# Designing an antibody against a Bacillaceae site-specific integrase

The target is a site-specific integrase from Bacillaceae: MLLKFAYQDFLDDRRFKNTTKANIKNYEMLLGKFIDYCIENQVVNVEDITYSHVRQYLLNCQEKGDKASTINTKLYMSLLPLLN

The starting antibody Fv, numbered sequentially along each chain: VH: EVQLQESGPSLVKPSQTLSLTCSVTGDSITNGLWSWIRKFPGNKLEYMGYIFDDGSIYYHPSLKSRISITRDTSKNQYYLQLNSVTTEDTATYYCARDVLDYWGQGTSVTVSS VL: DIVLTQSPATLSVTPGDSVSLSCRASQSDGAYVHWYQQKSHESPRLLIKYDDKLDSGIPSRFSGSGSGTDFTLSINSVETEDFGMYFCQQSDELPFTFGGGTKLEIK

The predicted pose of the binder on its target:
């Protein structure tokens, strides 16, 4: 499955189950950047995402200074469902 | 298989420091989110805090003045230190990973004079 | 803090009954809810993660559902091994919080 389609299906599922736009916006912000990172690194299918990709993304965010520690933790916890 | 095991004293006197160790096998503590949780008498669970794979830390606000979570990556262990304990800190203490999908067996700690 | 209110506090059933356990969040923003079972003298065991995803190795008679502030753990045809405590937990907002638990007991 193409990663962009899986991402959109995930967002649609959360919209159906969660009524707040703030929650959906948080998922868009947290996951959208990770999805872009994956595509830039030639990972375009959801089945190809691994634990290593998640860890490498988080390390890259830290190296760029793109963090508050709690934001990185929330991002990690939000990405765990995609690693199924 | 990932396994977590808590260890430390079962009895601590009021005003002393509670020190616990979580020993992890089957996974590296540099991967993921590693938590401390406690269960009070009466089945109340409290999330105490975590250490994340980059070494960053979170503490529950009610504990922030007296809790410390640290790790030793060479031993694959992480630690809980709780200062100035009272009888209200009597609980079973657990370590756990990520969405709490793996838990240690728990260690019962009584704070009593 | 997000407060999770579980009801009922105790649920007495006969094996074979189908049951639903309630978890209500004080806020609807971003609450992922996870469900744990804890039997006497055991550690908690993850059943359902991220509202409705069955954890590996958990029997299919367990299911999770919910939206907004209302979340449900369902057990279709309760077995004798299912009696014990059930806790919900949210992991969207720090501090992460647990519900007060529901005791599932034999009638």
């Amino acid at each position: 499955m193409l990663l962009k389609f899986a991402y959109q299906d995930f967002l649609d599922d959360r919209r159906f189950k969660n009524t707040t736009k703030a929650n959906i916006k948080n998922y868009e912000m947290l996951l959208g950047k990770f999805i872009d990172y994956c595509i830039e690194n030639q990972v375009v299918n959801v089945e190809d995402i691994t634990y290593s990709h998640v860890r490498q993304y988080l390390l890259n965010c830290q190296e760029k200074g793109d963090k508050a520690s709690t934001i990185n933790t929330k991002l990690y916890m939000s990405l765990l469902p995609l690693l199924n | 298989e990932v396994q977590l095991q808590e260890s430390g004293p079962s009895l601590v006197k009021p005003s002393q420091t509670l020190s616990l160790t979580c020993s992890v096998t089957g996974d590296s503590i540099t991967n993921g989110l590693w938590s401390w949780i406690r269960k009070f008498p009466g089945n109340k669970l409290e999330y105490m805090g975590y250490i994340f794979d980059d070494g960053s830390i979170y503490y529950h606000p009610s504990l922030k003045s007296r809790i410390s979570i640290t790790r030793d990556t060479s031993k694959n262990q992480y630690y809980l230190q709780l200062n100035s304990v009272t009888t209200e800190d009597t609980a079973t203490y657990y370590c756990a990973r990520d969405v709490l999908d793996y838990w240690g067996q728990g260690t019962s700690v009584t704070v009593s004079s | 803090d997000i407060v999770l209110t579980q009801s009922p506090a105790t649920l007495s059933v006969t094996p074979g009954d189908s049951v639903s356990l309630s978890c209500r969040a004080s806020q609807s923003d971003g609450a992922y809810v996870h469900w744990y079972q804890q039997k006497s003298h055991e550690s908690p065991r993850l059943l359902i993660k991220y509202d409705d995803k069955l954890d590996s190795g958990i029997p299919s008679r367990f299911s999770g559902s919910g939206s907004g502030t209302d979340f449900t753990l369902s057990i279709n045809s309760v077995e004798t091994e299912d009696f014990g405590m059930y806790f919900c937990q949210q992991s969207d907002e720090l501090p992460f919080t647990f519900g007060g638990g529901t005791k599932l007991e034999i009638k």

All structures and binding outcomes here are computer predictions, not measurements.

## The first and second CDR loops

Problem: The starting design has no reliable placement on the target, so its contacts are unknown. What does heavy-chain Leu33→Met do in CDR-H1?

Solution: The mutant scores below the start. Its placement is also uncertain, so contacts cannot explain why.

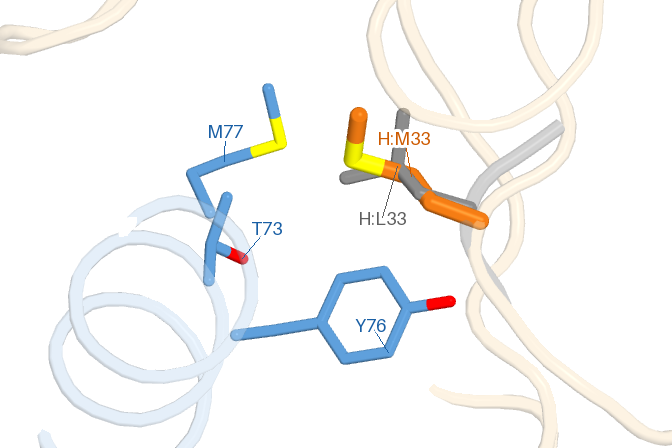
Heavy-chain Leu33→Met near target Thr73, Tyr76 and Met77, with the old side chain gray, the new one orange and target residues blue. Each close-up shows one of several predicted models, with close polar atoms joined by dashes; the text goes by what most predictions agree on, which may be fewer bonds.

Problem: Light-chain Asp29, in CDR-L1, likewise has no known partners. How does Asp29→Ser fare?

Solution: It scores about level with the start and is not kept. The serine only grazes target Arg14 and Asn23.

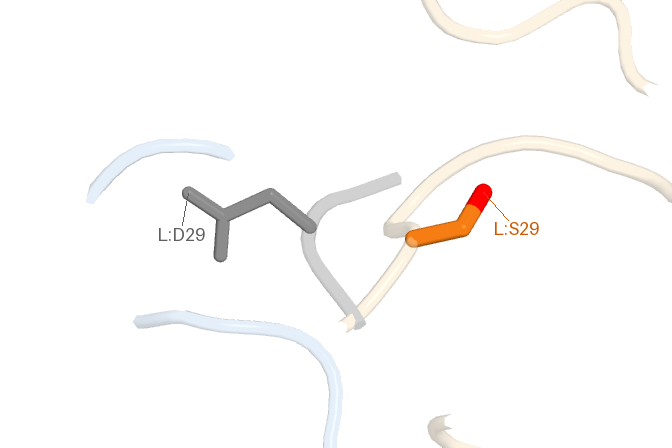
Light-chain Asp29→Ser, with the old binder overlaid on the new pose and no target residue close enough to draw.

Problem: What about heavy-chain Tyr50→Lys, which trades an unplaced CDR-H2 ring for a positive charge?

Solution: Predicted binding is weaker. The antibody still finds no dependable position, leaving the cause open.

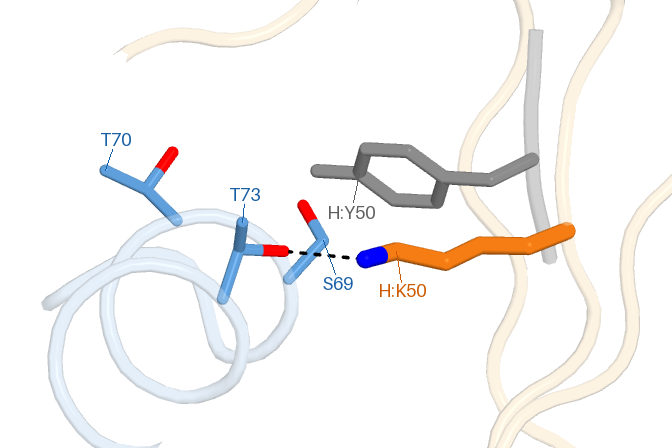
Heavy-chain Tyr50→Lys near target Ser69, Thr70 and Thr73.

Problem: Light-chain Asp51→Glu lengthens a CDR-L2 acid, also without known contacts, by one carbon. Does that matter?

Solution: This mutant scores above the start and becomes the current lead. Glu51 forms salt bridges with target Arg14 and Lys17 and rests against the lysine. The extra reach probably brings its carboxylate to both positive charges.

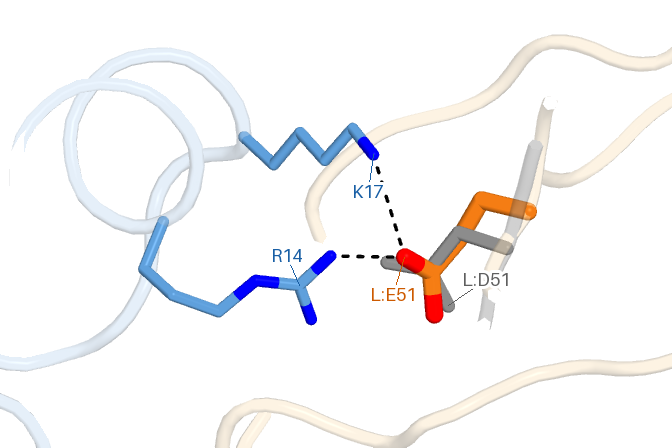
Light-chain Asp51→Glu beside target Arg14 and Lys17.

## CDR-H2

Problem: Heavy-chain Asp54 hydrogen-bonds to target Gln62. What happens when Asp54→Asn removes its charge?

Solution: Predicted binding strengthens, and the swap is kept. Asn54 only brushes target Leu58, Leu59, Gln62 and Asn72. No new bond explains the gain, though a neutral amide may sit more comfortably beside the leucines.

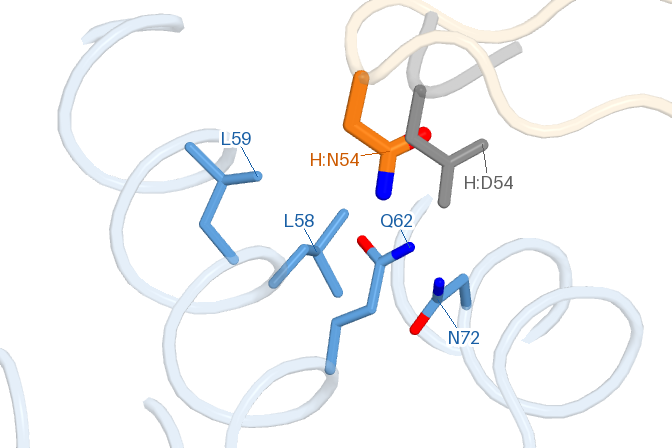
Heavy-chain Asp54→Asn among target Leu58, Leu59, Gln62 and Asn72.

Problem: Heavy-chain Asp53 lies against target Arg55. How does the hydrophobic swap Asp53→Leu compare?

Solution: It scores above the current lead and replaces it. Leu53 contacts both Arg55 and target Tyr76, suggesting that this spot favors nonpolar bulk despite the nearby charge. Elsewhere, heavy-chain Lys64 gains a salt bridge to target Asp66, and CDR-L3 picks up contacts with target Thr73 and Lys74.

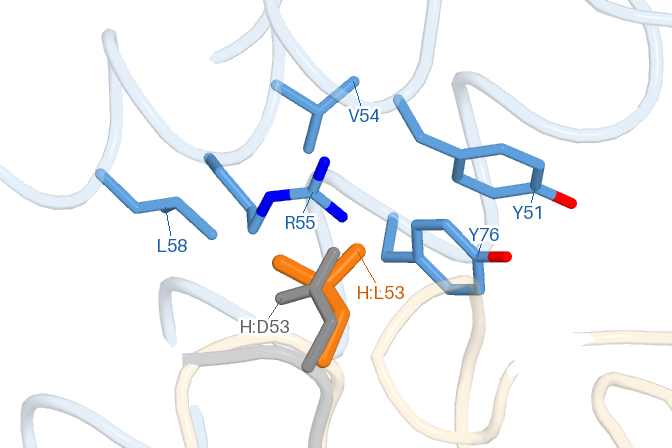
Heavy-chain Asp53→Leu near target Val54, Arg55 and Tyr76.

## The light-chain tyrosines

Problem: Light-chain Tyr32 nestles among target Phe10, Arg14, Tyr27, Met77 and Ser78, hydrogen-bonding to the serine, while Glu51 pairs with Arg14 and Lys17. What does Tyr32→Val/Glu51→Ala do?

Solution: Predicted binding is much weaker. Val32 just skims Arg14 and Tyr27, Ala51 has no lasting partner, and heavy-chain hydrogen bonds to target Arg55 disappear. Either swap, or both, could be responsible.

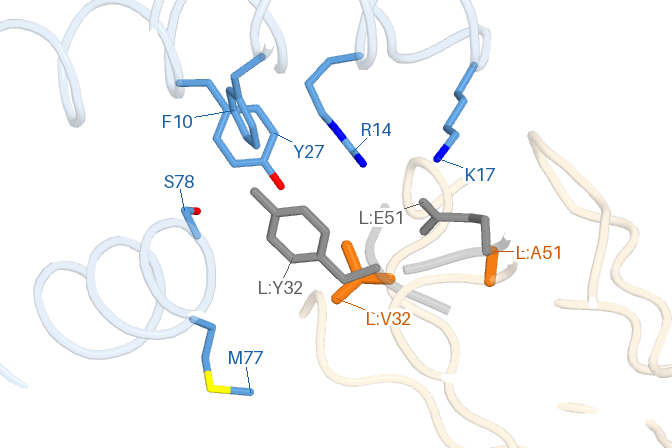
Light-chain Tyr32→Val/Glu51→Ala near target Phe10, Arg14, Lys17 and Tyr27.

Problem: What if light-chain Tyr32→Asn alone puts a small polar group in that same pocket?

Solution: The mutant scores below the current lead. Asn32 hardly reaches target Arg14 and Tyr27, and light-chain Tyr50 and Ser91 lose their packing against target Met77. The pocket seems to need the large ring, for which polarity is no substitute.

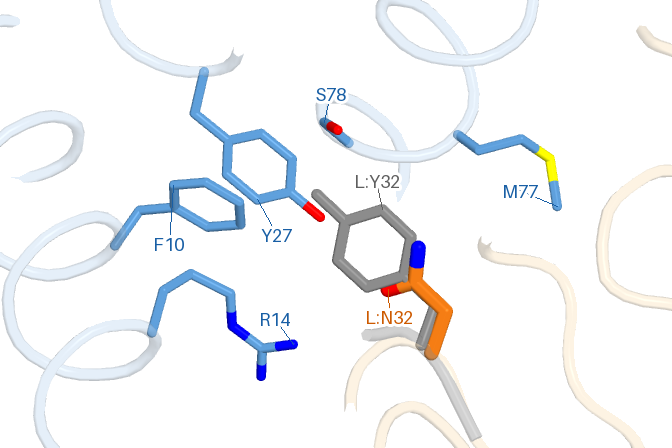
Light-chain Tyr32→Asn near target Phe10, Arg14, Tyr27, Met77 and Ser78.

Problem: Light-chain Tyr50 covers target Met77 and Pro81, hydrogen-bonds to the Met77 backbone, and bonds to target Lys17 through its own backbone. How does Tyr50→Thr fare?

Solution: Predicted binding weakens, so tyrosine stays. Thr50 retains only the backbone bond to Lys17 and is probably too short to reach the nonpolar patch.

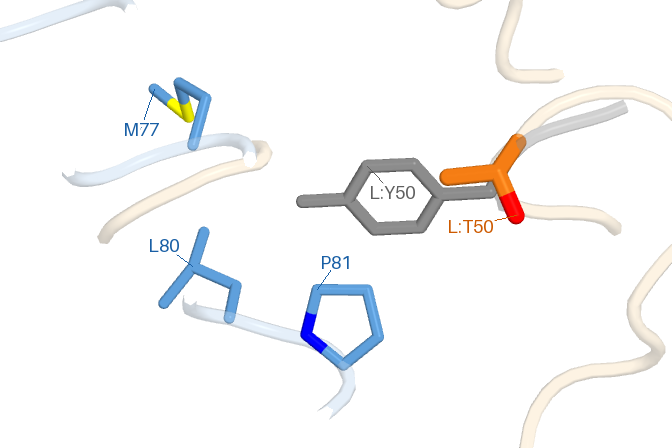
Light-chain Tyr50→Thr near target Met77, Leu80 and Pro81.

## The heavy chain around target Arg55

Problem: Heavy-chain Thr30, in CDR-H1, bonds to target Arg55 through its backbone, and Ser56, in CDR-H2, grazes target Asn72. What comes of Thr30→Ala/Ser56→Asp?

Solution: The mutant scores above the current lead, and both swaps carry forward. Ala30 preserves the backbone bond, Asp56 forms a salt bridge with target Lys64, and heavy-chain Leu53 and Asn54 add contacts, though a few others fade. The new charge pair plausibly helps, but neither swap is tested alone.

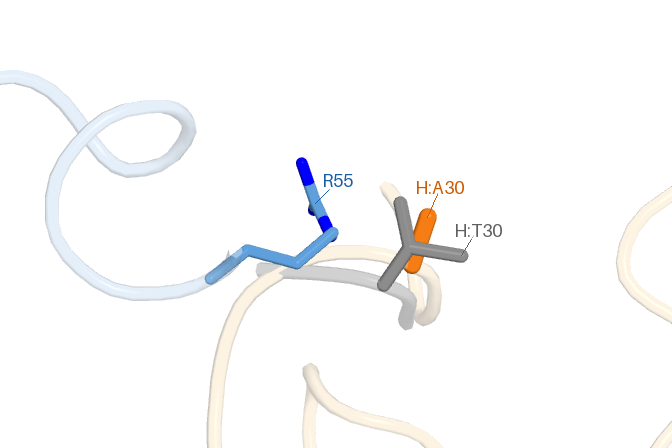
Heavy-chain Thr30→Ala beside target Arg55.

Problem: Heavy-chain Leu53 now touches target Tyr51, Val54, Arg55 and Tyr76, with a backbone bond to Arg55. What is the effect of the smaller Leu53→Val?

Solution: The mutant falls far below the current lead. Val53 touches only Arg55, and both its backbone bond and that of heavy-chain Ala30 are gone. Being hydrophobic is apparently not enough without leucine's reach.

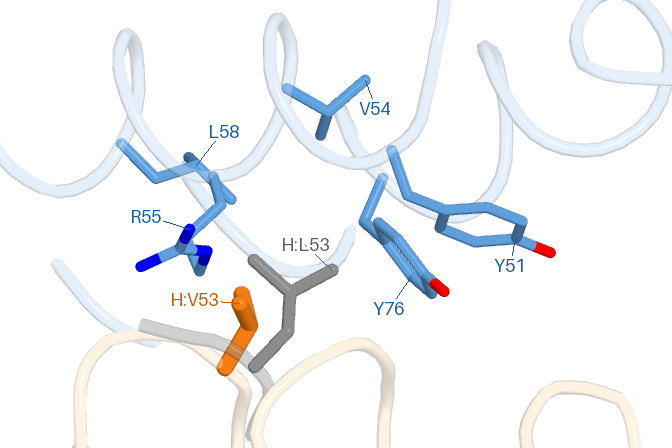
Heavy-chain Leu53→Val near target Tyr51, Val54, Arg55 and Tyr76.

## Paired positions across the interface

Problem: Light-chain Tyr32 fills the pocket by target Phe10 and Tyr27, and Glu51 bridges target Arg14 and Lys17. How does Tyr32→Ser/Glu51→Asp perform?

Solution: Predicted binding is weaker. Ser32 makes only glancing contact with Arg14 and Tyr27, and Asp51 keeps the charge but loses both salt bridges. The effects cannot be separated here, though each fits the earlier preference for a larger side chain.

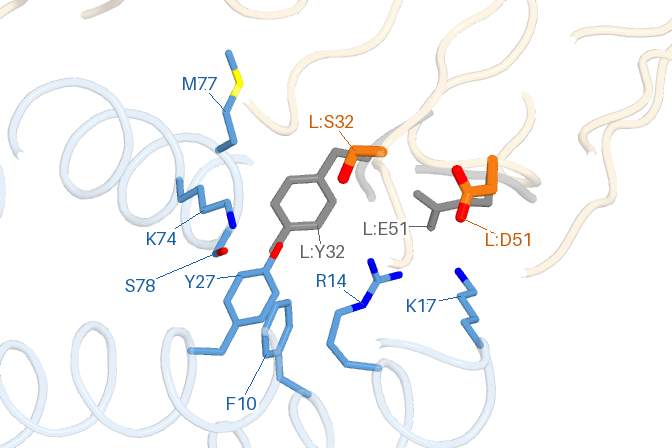
Light-chain Tyr32→Ser/Glu51→Asp near target Arg14, Lys17, Tyr27 and Ser78.

Problem: Heavy-chain Tyr50 leans on target Thr73, while light-chain Asp29 now touches target Thr19 and hydrogen-bonds to Thr20 and Asn23. What follows from heavy-chain Tyr50→His/light-chain Asp29→His?

Solution: This pair scores below the current lead. The histidines scarcely meet Thr73 and Asn23, respectively. Losing Asp29's hydrogen bonds may matter, but so may shrinking the heavy-chain ring.

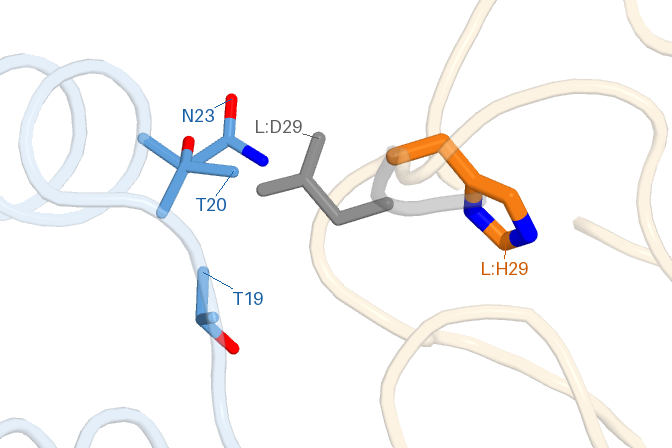
Light-chain Asp29→His near target Thr19, Thr20 and Asn23.

Problem: Heavy-chain Phe52 sits against target Leu58, Asn72 and Tyr76, and light-chain Glu51 pairs with target Arg14 and Lys17. What does heavy-chain Phe52→Leu/light-chain Glu51→Ala change?

Solution: Predicted binding drops sharply. Leu52 keeps Asn72 and Tyr76 but misses Leu58, Ala51 holds nothing steadily, and heavy-chain Asp56 loses its salt bridge. Both mutants with Ala51 fare very poorly, which points toward the missing glutamate without isolating it.

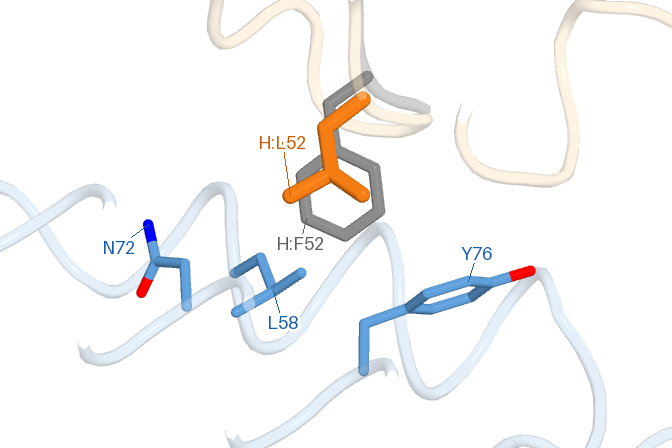
Heavy-chain Phe52→Leu near target Leu58, Asn72 and Tyr76.

Problem: Heavy-chain Gly32 makes faint contact with target Tyr51 and Tyr76. Light-chain Asp52 forms a salt bridge with target Lys17 but lies near the like-charged Asp13. How does heavy-chain Gly32→Arg/light-chain Asp52→Val balance out?

Solution: It scores below the current lead. Arg32 touches and hydrogen-bonds to Tyr51, while heavy-chain Leu53 loses that contact. Val52 sheds the repulsion along with the salt bridge. Crowding by arginine or the lost charge pair could account for the decline.

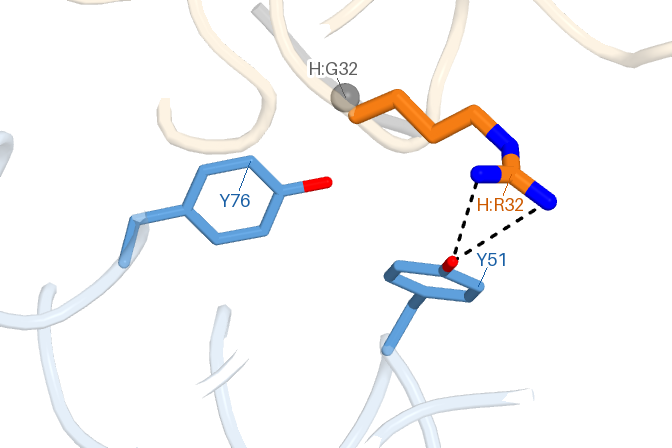
Heavy-chain Gly32→Arg near target Tyr51 and Tyr76.

## CDR-L3 and CDR-L1

Problem: Light-chain Glu93, in CDR-L3, only brushes target Thr70. Does shortening it with Glu93→Asp register?

Solution: Predicted binding is essentially unchanged, and the current lead stays. Asp93 brushes Thr70 just as lightly, which may explain the tolerance, although a few contacts elsewhere lapse.

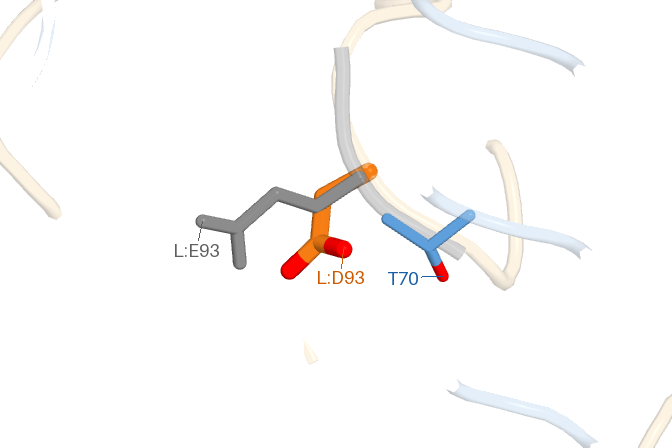
Light-chain Glu93→Asp beside target Thr70.

Problem: Light-chain Ser28, in CDR-L1, grazes target Thr20. What does the larger Ser28→Asn do?

Solution: The mutant roughly ties with the current lead and is set aside. Asn28 settles against Thr20, but neighboring Asp29 loses packing and a hydrogen bond there. One contact seems to be traded for another.

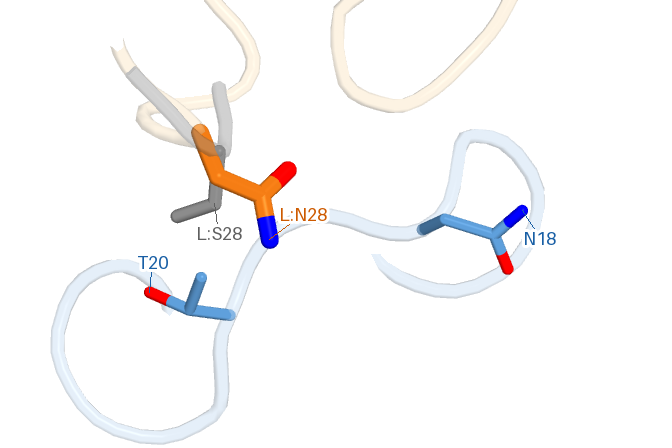
Light-chain Ser28→Asn near target Asn18 and Thr20.

## The heavy chain around target Tyr76

Problem: Heavy-chain Leu53 spans target Tyr51, Val54, Arg55 and Tyr76. Heavy-chain Asp98, in CDR-H3, hydrogen-bonds to Tyr76 and touches target Leu80. How does Leu53→Asp/Asp98→Phe turn out?

Solution: Predicted binding is far weaker. Asp53 gains a salt bridge to Arg55 but gives up leucine's packing. Phe98 contacts target Thr73, Tyr76 and Met77 but cannot make the hydrogen bond. Aspartate already trailed leucine at position 53, so it probably contributes, while phenylalanine's share is unknown.

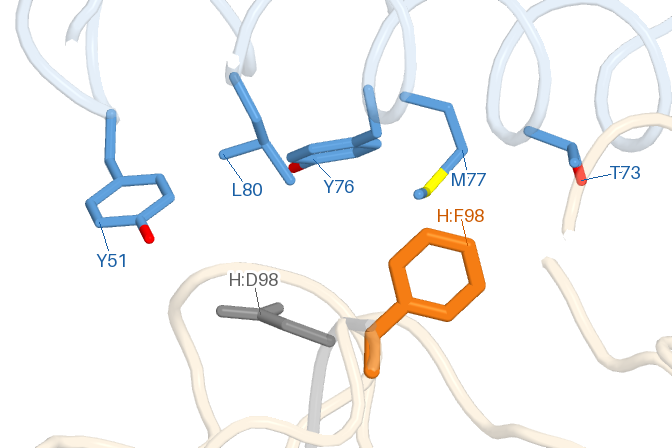
Heavy-chain Asp98→Phe near target Thr73, Tyr76, Met77 and Leu80.

## What this target wants

The best design combines light-chain Asp51→Glu with heavy-chain Thr30→Ala/Asp53→Leu/Asp54→Asn/Ser56→Asp. It scores far above the start, and its interface is predicted with confidence.

Its sequence: VH: EVQLQESGPSLVKPSQTLSLTCSVTGDSIANGLWSWIRKFPGNKLEYMGYIFLNGDIYYHPSLKSRISITRDTSKNQYYLQLNSVTTEDTATYYCARDVLDYWGQGTSVTVSS VL: DIVLTQSPATLSVTPGDSVSLSCRASQSDGAYVHWYQQKSHESPRLLIKYEDKLDSGIPSRFSGSGSGTDFTLSINSVETEDFGMYFCQQSDELPFTFGGGTKLEIK

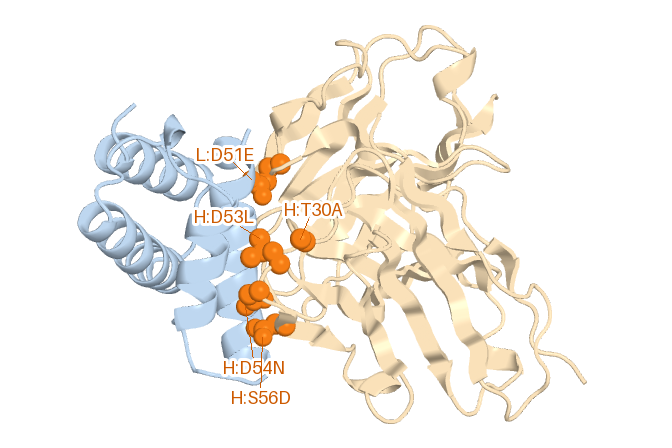
The final complex, with the target pale blue, the binder pale orange and side chains that differ from the start as orange spheres.

On the light chain, the predictions favor large aromatics: Tyr32 in the pocket lined by target Phe10, Tyr27 and Ser78, and Tyr50 over target Met77 and Pro81. Position 51 does best with glutamate, long enough to reach target Arg14 and Lys17.

On the heavy chain, they favor leucine at 53, against target Tyr51, Val54, Arg55 and Tyr76, and neutral asparagine at 54. Heavy-chain Phe52, Asp56 and Asp98 and light-chain Asp29 and Asp52 also look worth keeping, though mostly on evidence from paired swaps. Light-chain positions 28 and 93 tolerate the modest changes tried.

The predictions argue against shrinking the light-chain tyrosines, shortening Glu51, or replacing heavy-chain Leu53 with valine or an acid, even one that can pair with target Arg55.